# Nanobody mutants against a helix-hairpin-helix domain-containing protein

The target is a helix-hairpin-helix domain-containing protein from Usitatibacter palustris, possibly a single domain of it.

Target sequence: MDETPKELFMRTLKVEPSIAGELEAAGFTCLDEVAYVPQDELLEVANVPEAQLLELRRMARIYLLSAESGDSSGMPDV

Starting nanobody, numbered sequentially along the chain: DVQLQESGGGLVQAGGSLRLSCAASGSILSLKVIGWWRQAPGKEREFVARIINNGGTRLADSVKGRFTISIDSAENTLALQMNRLKPEDTAVYYCFAYDGSDYWGQGTQVTVSS

Computed backbone of the complex, before any changes:
């Protein structure tokens, strides 16, 4: 019925089930948390390299700001 | 540089209401994101509500139907109306803004007693 955090992350961040699962297991429930929690909280996610976590944050920020336009610019501006 | 200052926190009984305000030093309407987060002792900071620059709003599932987020453009403030408060809403509430950089306020304590 409702989309789980894992399903949300797979759909929006286009990540593998294993990475989405690690985000969910760490307690992330929505893109806003991936995008904007303090960095030390983001980087505590187990089994995901820090560089990949920062890339996921960048993607989440882009997604949240572009969703209303219907077109994604793909700008890597964080 | 954006400076954020929260106000309106306090002690309230369960079932009660509080209204939080966040004053911003620059135009709130020029921000990409502005919103509210909260942190209970010993827990990670969690999302509560936010508004993006097109006016779109999002609230966390745990507060939907009880909290309302709004901007007062004349006063250049962000507000969080909190109704039907529960003890689990007890936390420090932080104002957050994003314009390409992240900005956090210092927080205001909300305590809900049973």
């Amino acid at each position: 019925m409702d989309e789980t955090p894992k399903e949300l992350f797979m759909r929006t961040l286009k990540v593998e089930p294993s990475i989405a699962g690690e985000l969910e297991a760490a307690g992330f429930t929505c893109l806003d948390e991936v995008a904007y929690v303090p960095q030390d909280e983001l980087l505590e996610v187990a089994n995901v390299p820090e560089a990949q976590l920062l890339e996921l944050r960048r993607m989440a920020r882009i997604y949240l700001l572009s969703a209303e336009s219907g077109d994604s610019s793909g700008m890597p501006d964080v | 540089d954006v400076q954020l200052q929260e106000s309106g926190g306090g002690l309230v009984q369960a079932g009660g209401s509080l209204r939080l305000s966040c004053a911003a030093s620059g135009s709130i309407l020029s921000l990409k994101v502005i919103g509210w987060w909260r942190q209970a002792p010993g827990k990670e900071r969690e999302f509560v509500a936010r508004i993006i620059n097109n006016g779109g709003t999002r609230l966390a599932d745990s507060v939907k139907g009880r909290f309302t987020i709004s901007i007062d453009s004349a006063e250049n403030t962000l507000a969080l109306q909190m109704n039907r408060l529960k003890p689990e809403d007890t936390a420090v509430y932080y104002c957050f803004a994003y314009d390409g950089s992240d900005y956090w306020g210092q927080g205001t304590q909300v305590t809900v007693s049973s």

All structures and binding effects here are computed predictions, not experimental findings.

## Gly100→Ala

Flag on Gly100→Ala: predicted affinity about unchanged. The pose shifts, but neither glycine nor alanine at this CDR3 position makes a steady contact with the target, so the added methyl group probably has nothing to pack against. The starting design remains the parent, the best design so far on which each mutant is built.

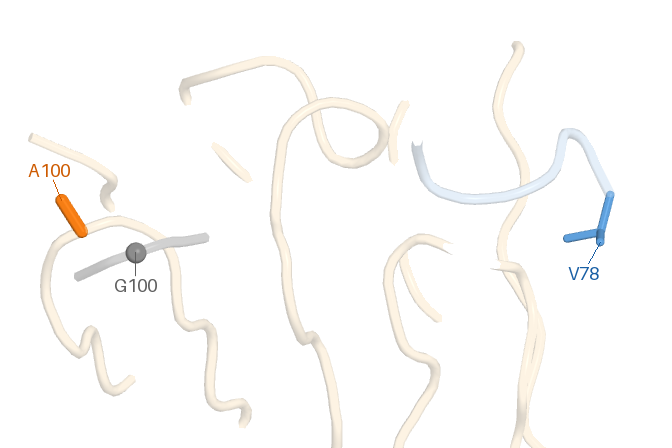
Gly100→Ala with target Val78, showing the old side chain in gray, the new one in orange and the target's residues in blue. Throughout, dashed lines are the polar contacts of just the one model drawn; the text counts only contacts that most of the models share.

## Asn54→Phe, Arg58→Ile, Asp102→Asn

Substitution set Asn54→Phe, Arg58→Ile, Asp102→Asn: predicted to underperform the parent. In the parent, Arg58 in CDR2 forms a salt bridge with target Asp32, Asp102 in CDR3 forms another with target Arg61, and Asn54 has no steady contact. The mutant cannot be placed confidently on the target. Removing two charge pairs at once is a plausible cause, though no single change can be blamed. The parent stays.

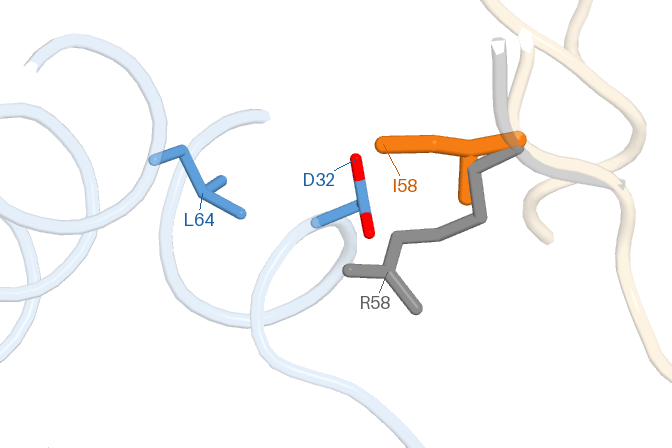
Arg58→Ile with target Asp32 and Leu64, the mutant laid onto the parent's pose.

## Tyr98→Lys

In silico, the Tyr98→Lys mutant's affinity declines relative to the parent. Tyr98 in CDR3 packs against the target's helical residues Tyr36, Arg61 and Leu65, and with lysine no reliable pose emerges. A flexible, charged chain is probably a poor substitute for a broad ring here, especially beside a target arginine. Tyr98 is kept.

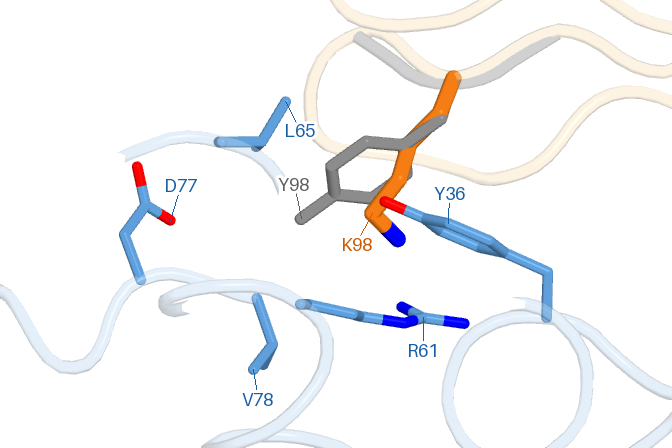
Tyr98→Lys with target Tyr36, Arg61, Leu65, Asp77 and Val78, the mutant laid onto the parent's pose.

## Tyr98→Phe, Gly100→Glu, Asp102→Phe

Flag on Tyr98→Phe, Gly100→Glu and Asp102→Phe: possible affinity loss in the model. The binding pose becomes uncertain. Phe98 preserves a ring but drops the hydroxyl, Glu100 adds charge where there was no steady contact, and Phe102 cannot form the salt bridge with target Arg61. The lost bridge is a reasonable suspect, but these CDR3 changes are not separated. None is kept.

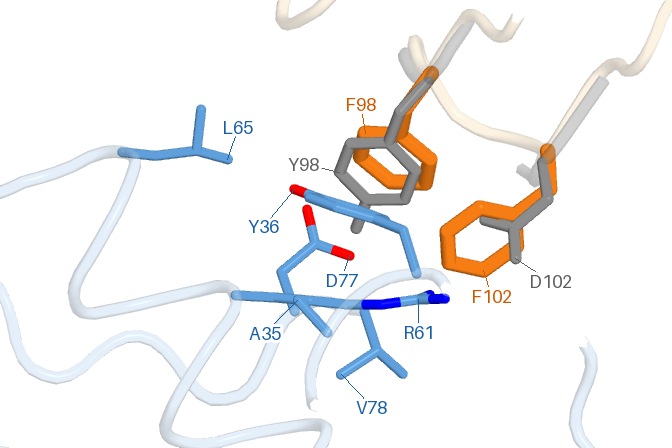
Asp102→Phe and Tyr98→Phe with target Tyr36, Arg61 and Leu65, the mutant laid onto the parent's pose.

## Lys32→Arg, Tyr98→Glu, Asp102→Lys

Substitution set Lys32→Arg, Tyr98→Glu, Asp102→Lys: the model ranks it below the parent. The binder's Lys32, in CDR1, packs against target Leu65, and arginine is a conservative replacement. The other changes are harsher: Glu98 removes the ring from target Tyr36, and Lys102 puts a positive charge where aspartate paired with target Arg61. Either could explain why no dependable pose is found. The parent is unchanged.

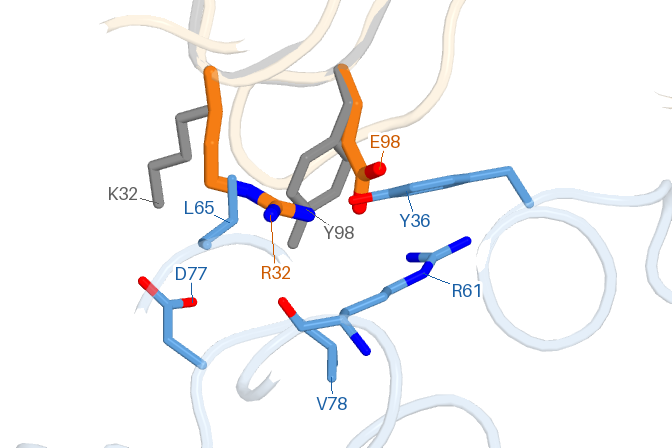
Lys32→Arg and Tyr98→Glu with target Tyr36, Arg61 and Leu65, the mutant laid onto the parent's pose.

## Phe96→Tyr

Computed affinity for Phe96→Tyr falls below the parent's. Phe96 in CDR3 packs against target Tyr36, and adding one hydroxyl leaves the complex without a confident pose. The site may lack room for the extra oxygen, or a partner to hydrogen-bond with it. Phe96 stays.

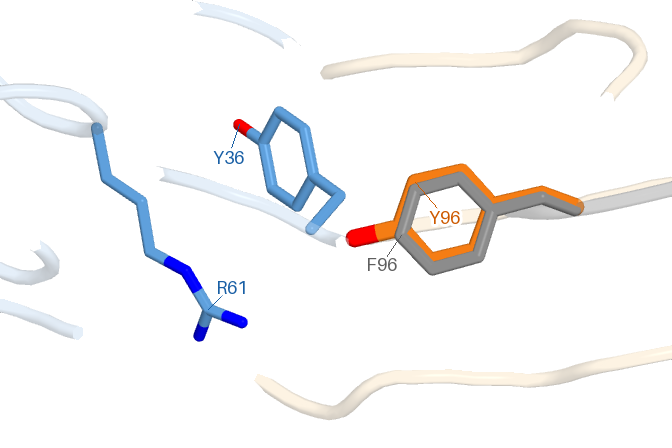
Phe96→Tyr with target Tyr36 and Arg61, the mutant laid onto the parent's pose.

## Ile52→Asn

Flag on Ile52→Asn: possible affinity gain in the model. Both residues at this CDR2 position only graze target Leu64. The pose shifts and brings the binder's Glu46 near target Glu33, a like-charge pairing that would not be expected to help. These contacts do not explain the gain. The mutant becomes the parent.

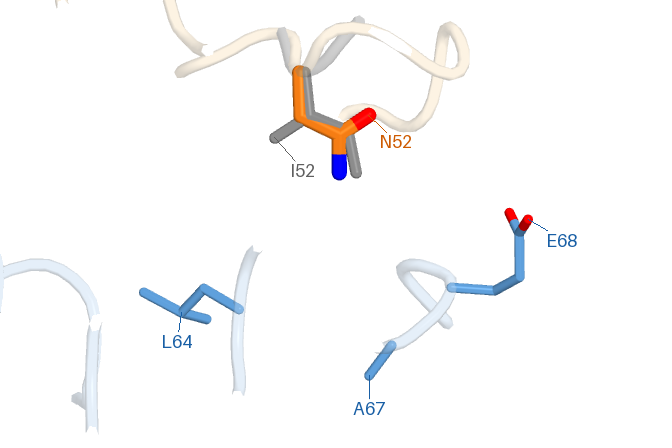
Ile52→Asn with target Leu64, Ala67 and Glu68.

## Leu59→Val

Substitution Leu59→Val: predicted to match the parent. Neither side chain at this CDR2 position holds a contact with the target. The binder's Glu46 is no longer close to target Glu33, which suggests that this pairing matters little. Leu59 is retained.

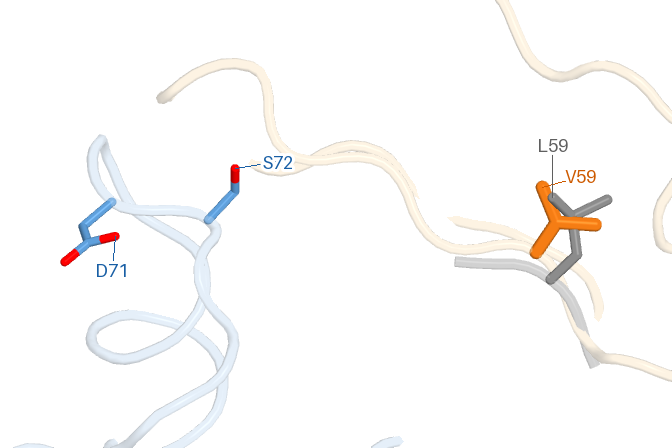
Leu59→Val with target Asp71 and Ser72.

## Lys32→Asp, Val33→Ile, Gly56→Arg

In silico, the Lys32→Asp, Val33→Ile, Gly56→Arg mutant's affinity improves over the parent. In CDR1, the binder's new Asp32 only brushes target Leu65, where lysine packed, while the larger Ile33 keeps valine's contact with target Tyr36 and also reaches Leu65. In CDR2, Gly56 lightly touched target Ser69, whereas arginine skims target Ala67, Glu68, Gly70, Asp71 and Val78.

Elsewhere, the binder's Arg50 gains packing against target Asp32, and Tyr98 loses its packing against target Arg61. Fuller hydrophobic contact and a positive charge near acidic residues could both contribute. All three changes pass into the new parent.

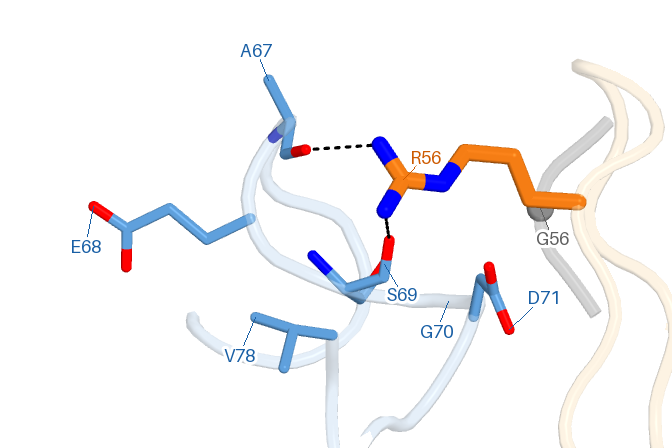
Gly56→Arg with target Ala67, Glu68, Ser69, Gly70, Asp71 and Val78.

## Arg58→His

Flag on Arg58→His: predicted affinity gain. Arginine's salt bridge with target Asp32 gives way to a histidine that hydrogen-bonds to and packs against the target's helical Glu68. The trade may pay because the binder's Arg50 already pairs with target Asp32, leaving a compact polar ring at position 58 free to engage a different carboxylate. This mutant is now the parent.

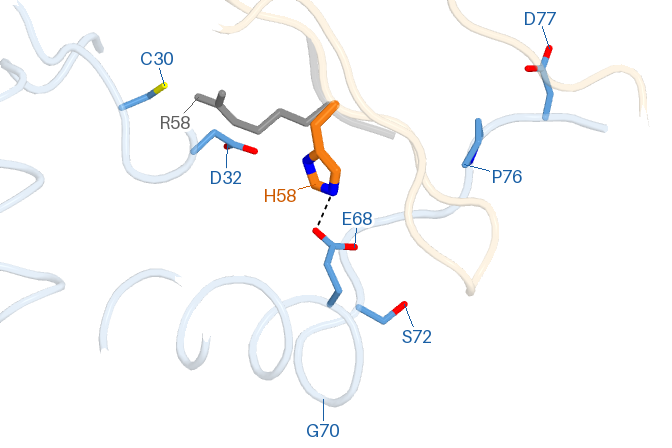
Arg58→His with target Cys30, Asp32 and Glu68.

## Ile33→Met, Arg50→Thr, Asn54→Asp

Substitution set Ile33→Met, Arg50→Thr, Asn54→Asp: predicted to underperform the parent by a wide margin. In the parent, Ile33 packs against target Tyr36 and Leu65, Arg50 in CDR2 bridges target Asp32 and Glu68, and Asn54 hydrogen-bonds to the backbone of that glutamate. The mutant has no trustworthy pose. Removing a positive charge and adding a negative one beside these acids probably hurts, though methionine may contribute too. The set is dropped.

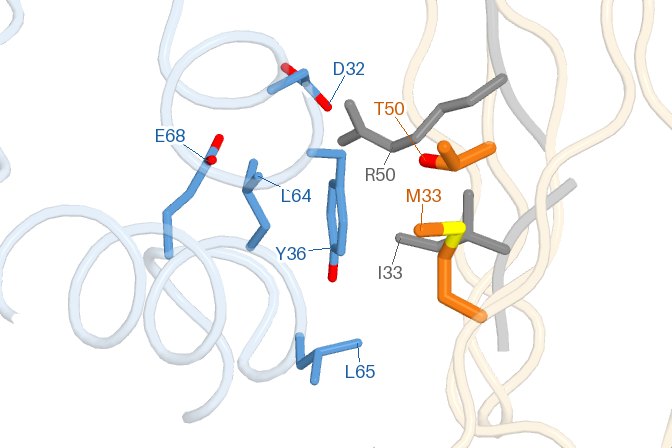
Ile33→Met and Arg50→Thr with target Asp32, Tyr36, Leu64, Leu65 and Glu68.

## Asn54→Asp, Arg56→Asn, His58→Arg

Modelled affinity for Asn54→Asp, Arg56→Asn and His58→Arg declines relative to the parent. Asp54 loses the backbone hydrogen bond and merely brushes target Glu68. Asn56 has no steady contact, where arginine packed against target Ser72. Arg58 gives up histidine's hold on target Glu68 and only grazes target Cys30 and Asp32. A looser grip on that glutamate is a likely cause, consistent with the earlier preference for histidine. The parent stands.

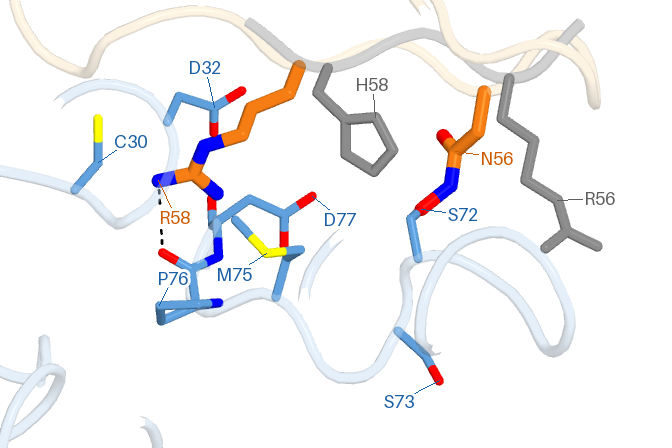
His58→Arg and Arg56→Asn with target Cys30, Asp32 and Ser72.

## Ile33→Val

Flag on Ile33→Val: predicted affinity loss. With one carbon fewer, firm packing against target Tyr36 and Leu65 fades to light contact. This reversion isolates one of the three changes adopted together earlier, and suggests that isoleucine helps by filling the space against those two hydrophobic side chains. Ile33 stays.

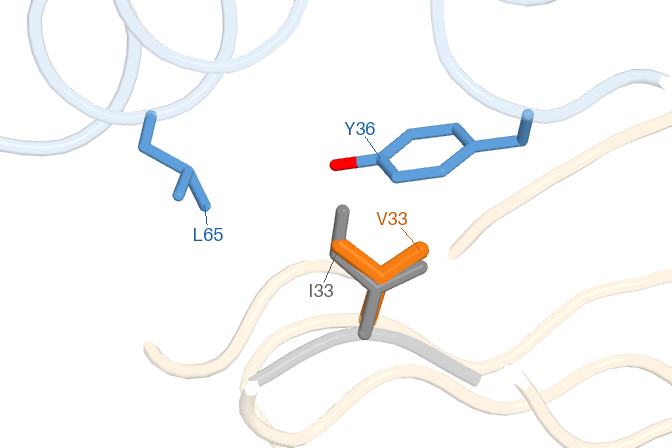
Ile33→Val with target Tyr36 and Leu65.

## Thr57→Val

Substitution Thr57→Val: computed to be on par with the parent. Swapping a hydroxyl for a methyl preserves the shape of this CDR2 residue, and neither version contacts the target steadily, which probably explains the indifference. Thr57 is retained.

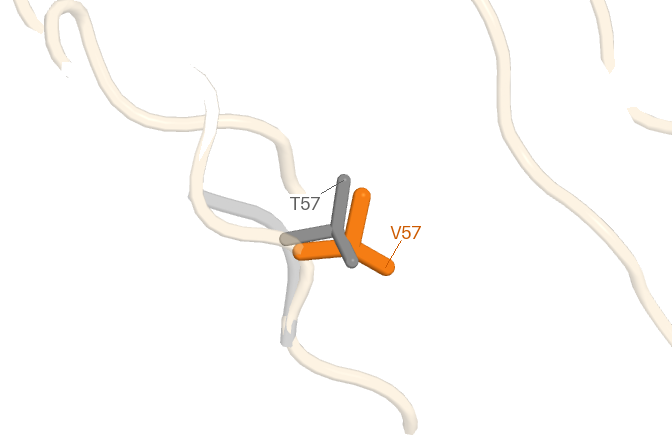
Thr57→Val, with no target residue close enough to be drawn.

## Ile33→Leu, Arg50→Met, Tyr98→Trp

In silico, the Ile33→Leu, Arg50→Met, Tyr98→Trp mutant's affinity drops far below the parent's. No convincing pose remains. Methionine has much of arginine's length but cannot form its salt bridges with target Asp32 and Glu68. Leucine and tryptophan also reshape two side chains that pack against target Tyr36. Lost charge pairing and poorer fit are both plausible, and the parent is kept.

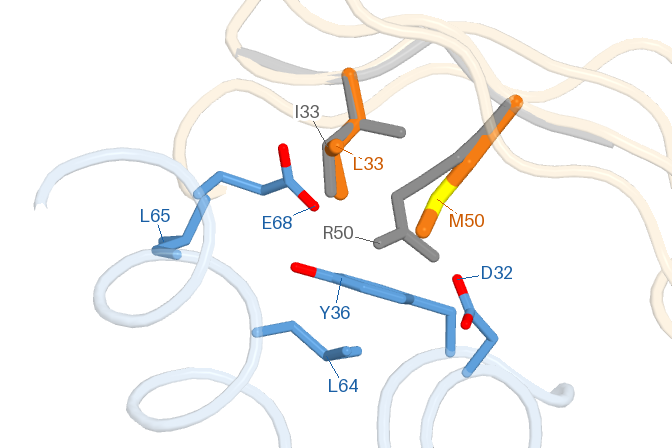
Arg50→Met and Ile33→Leu with target Asp32, Tyr36, Leu65 and Glu68, the mutant laid onto the parent's pose.

## Asn52→Trp, Arg56→Gln, Tyr98→Phe

Flag on Asn52→Trp, Arg56→Gln and Tyr98→Phe: large predicted affinity loss. In the parent, Asn52 now hydrogen-bonds to and packs against target Glu68. Tryptophan packs against target Leu64, Leu65 and Glu68 but loses that bond, and the pose shifts. Gln56 trades arginine's packing on target Ser72 for a faint touch on Glu68, while Phe98 preserves the contact with target Tyr36. Added bulk seems not to replace polar and charged partners in this acidic region, though the changes are not isolated. None is carried forward.

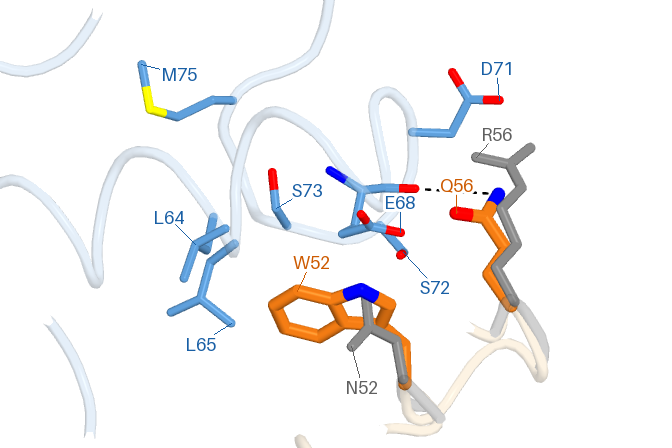
Asn52→Trp and Arg56→Gln with target Leu64, Leu65, Glu68 and Ser72.

## Phe96→Met, Tyr98→Asn, Asp102→Gly

Substitution set Phe96→Met, Tyr98→Asn, Asp102→Gly: predicted to fall well short of the parent. These changes strip CDR3 of both rings that pack against target Tyr36 and of the salt bridge with target Arg61. With so little left to anchor the loop, it is understandable that the model finds no secure pose. The parent stays.

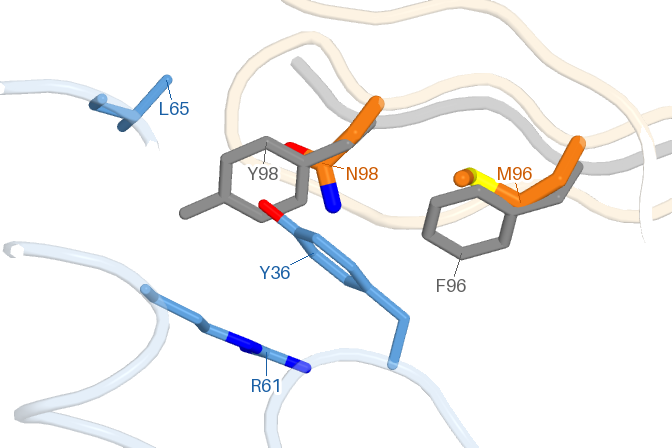
Tyr98→Asn and Phe96→Met with target Tyr36, Arg61 and Leu65.

## Asn54→Gly, Gly55→Glu, Asp99→Ser

Computed affinity for Asn54→Gly, Gly55→Glu and Asp99→Ser improves over the parent. Gly54 gives up the hydrogen bond to the backbone of target Glu68, and positions 55 in CDR2 and 99 in CDR3 have no steady contact before or after. These contacts do not account for the gain, although altered loop conformations might. All three changes are carried forward.

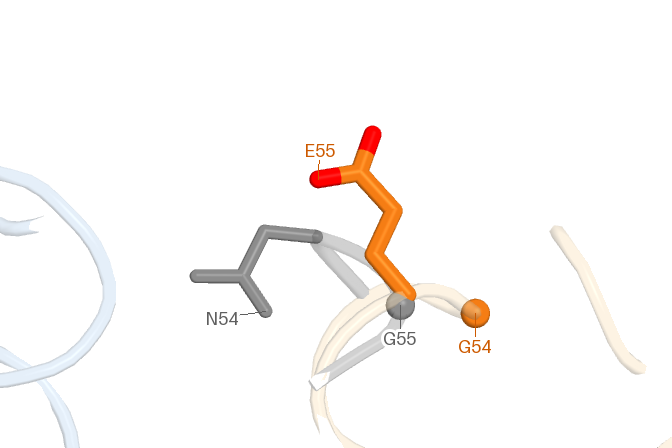
Asn54→Gly and Gly55→Glu, with the parent laid onto the new pose and no target residue close enough to be drawn.

## The resulting design

The best design overall carries Lys32→Asp, Val33→Ile, Ile52→Asn, Asn54→Gly, Gly55→Glu, Gly56→Arg, Arg58→His and Asp99→Ser. It is predicted to bind far better than the starting nanobody, and its interface is modelled with confidence.

Final sequence: DVQLQESGGGLVQAGGSLRLSCAASGSILSLDIIGWWRQAPGKEREFVARINNGERTHLADSVKGRFTISIDSAENTLALQMNRLKPEDTAVYYCFAYSGSDYWGQGTQVTVSS

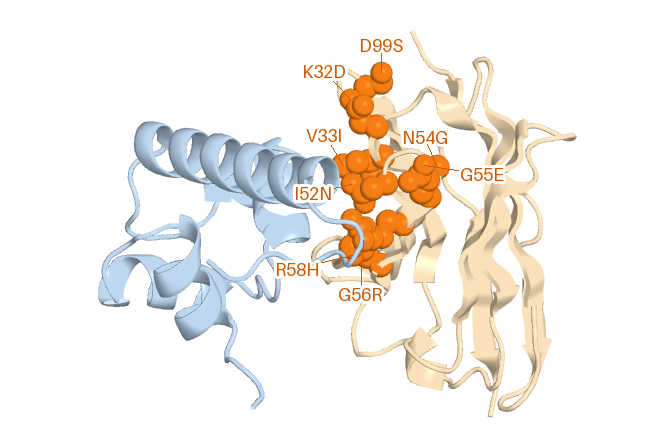
The whole final complex, with the target pale blue, the binder pale orange and the side chains that differ from the start as orange spheres.

## What this target wants from a binder

The predictions favor closely fitted hydrophobic side chains around target Tyr36, supplied by the binder's Ile33, Phe96 and Tyr98. Isoleucine does better than valine at 33, phenylalanine better than tyrosine at 96, and tyrosine better than lysine at 98.

At the target's acidic Asp32 and Glu68, they favor positive and polar partners from CDR2. In the final model, Arg50 forms salt bridges with both. Around target Glu68, Arg56 adds another salt bridge, His58 a hydrogen bond and Asn52 close packing. In CDR3, Asp102 pairs with target Arg61. Every mutant that replaces Arg50 or Asp102 is predicted to bind worse, although each also carries other changes.

The framework supplies much of the remaining interface and is never varied. The binder's Trp37 and Phe47 together cover target Cys30, Asp32, Glu33, Tyr36 and Val37, while Arg45 and Trp104 pack against target Pro38. Backbone hydrogen bonds link Phe47 to target Glu33 and Arg45 to target Glu41. The binder's Glu44 remains near target Glu41 and Glu44, a like-charge contact whose cost is untested.

The predictions argue against shrinking or charging the side chains around target Tyr36, removing the charges at binder positions 50 and 102, and probably placing a bulky hydrophobic residue at 52. Conservative changes at binder positions 57, 59 and 100, which make no steady contact, offer no predicted gain.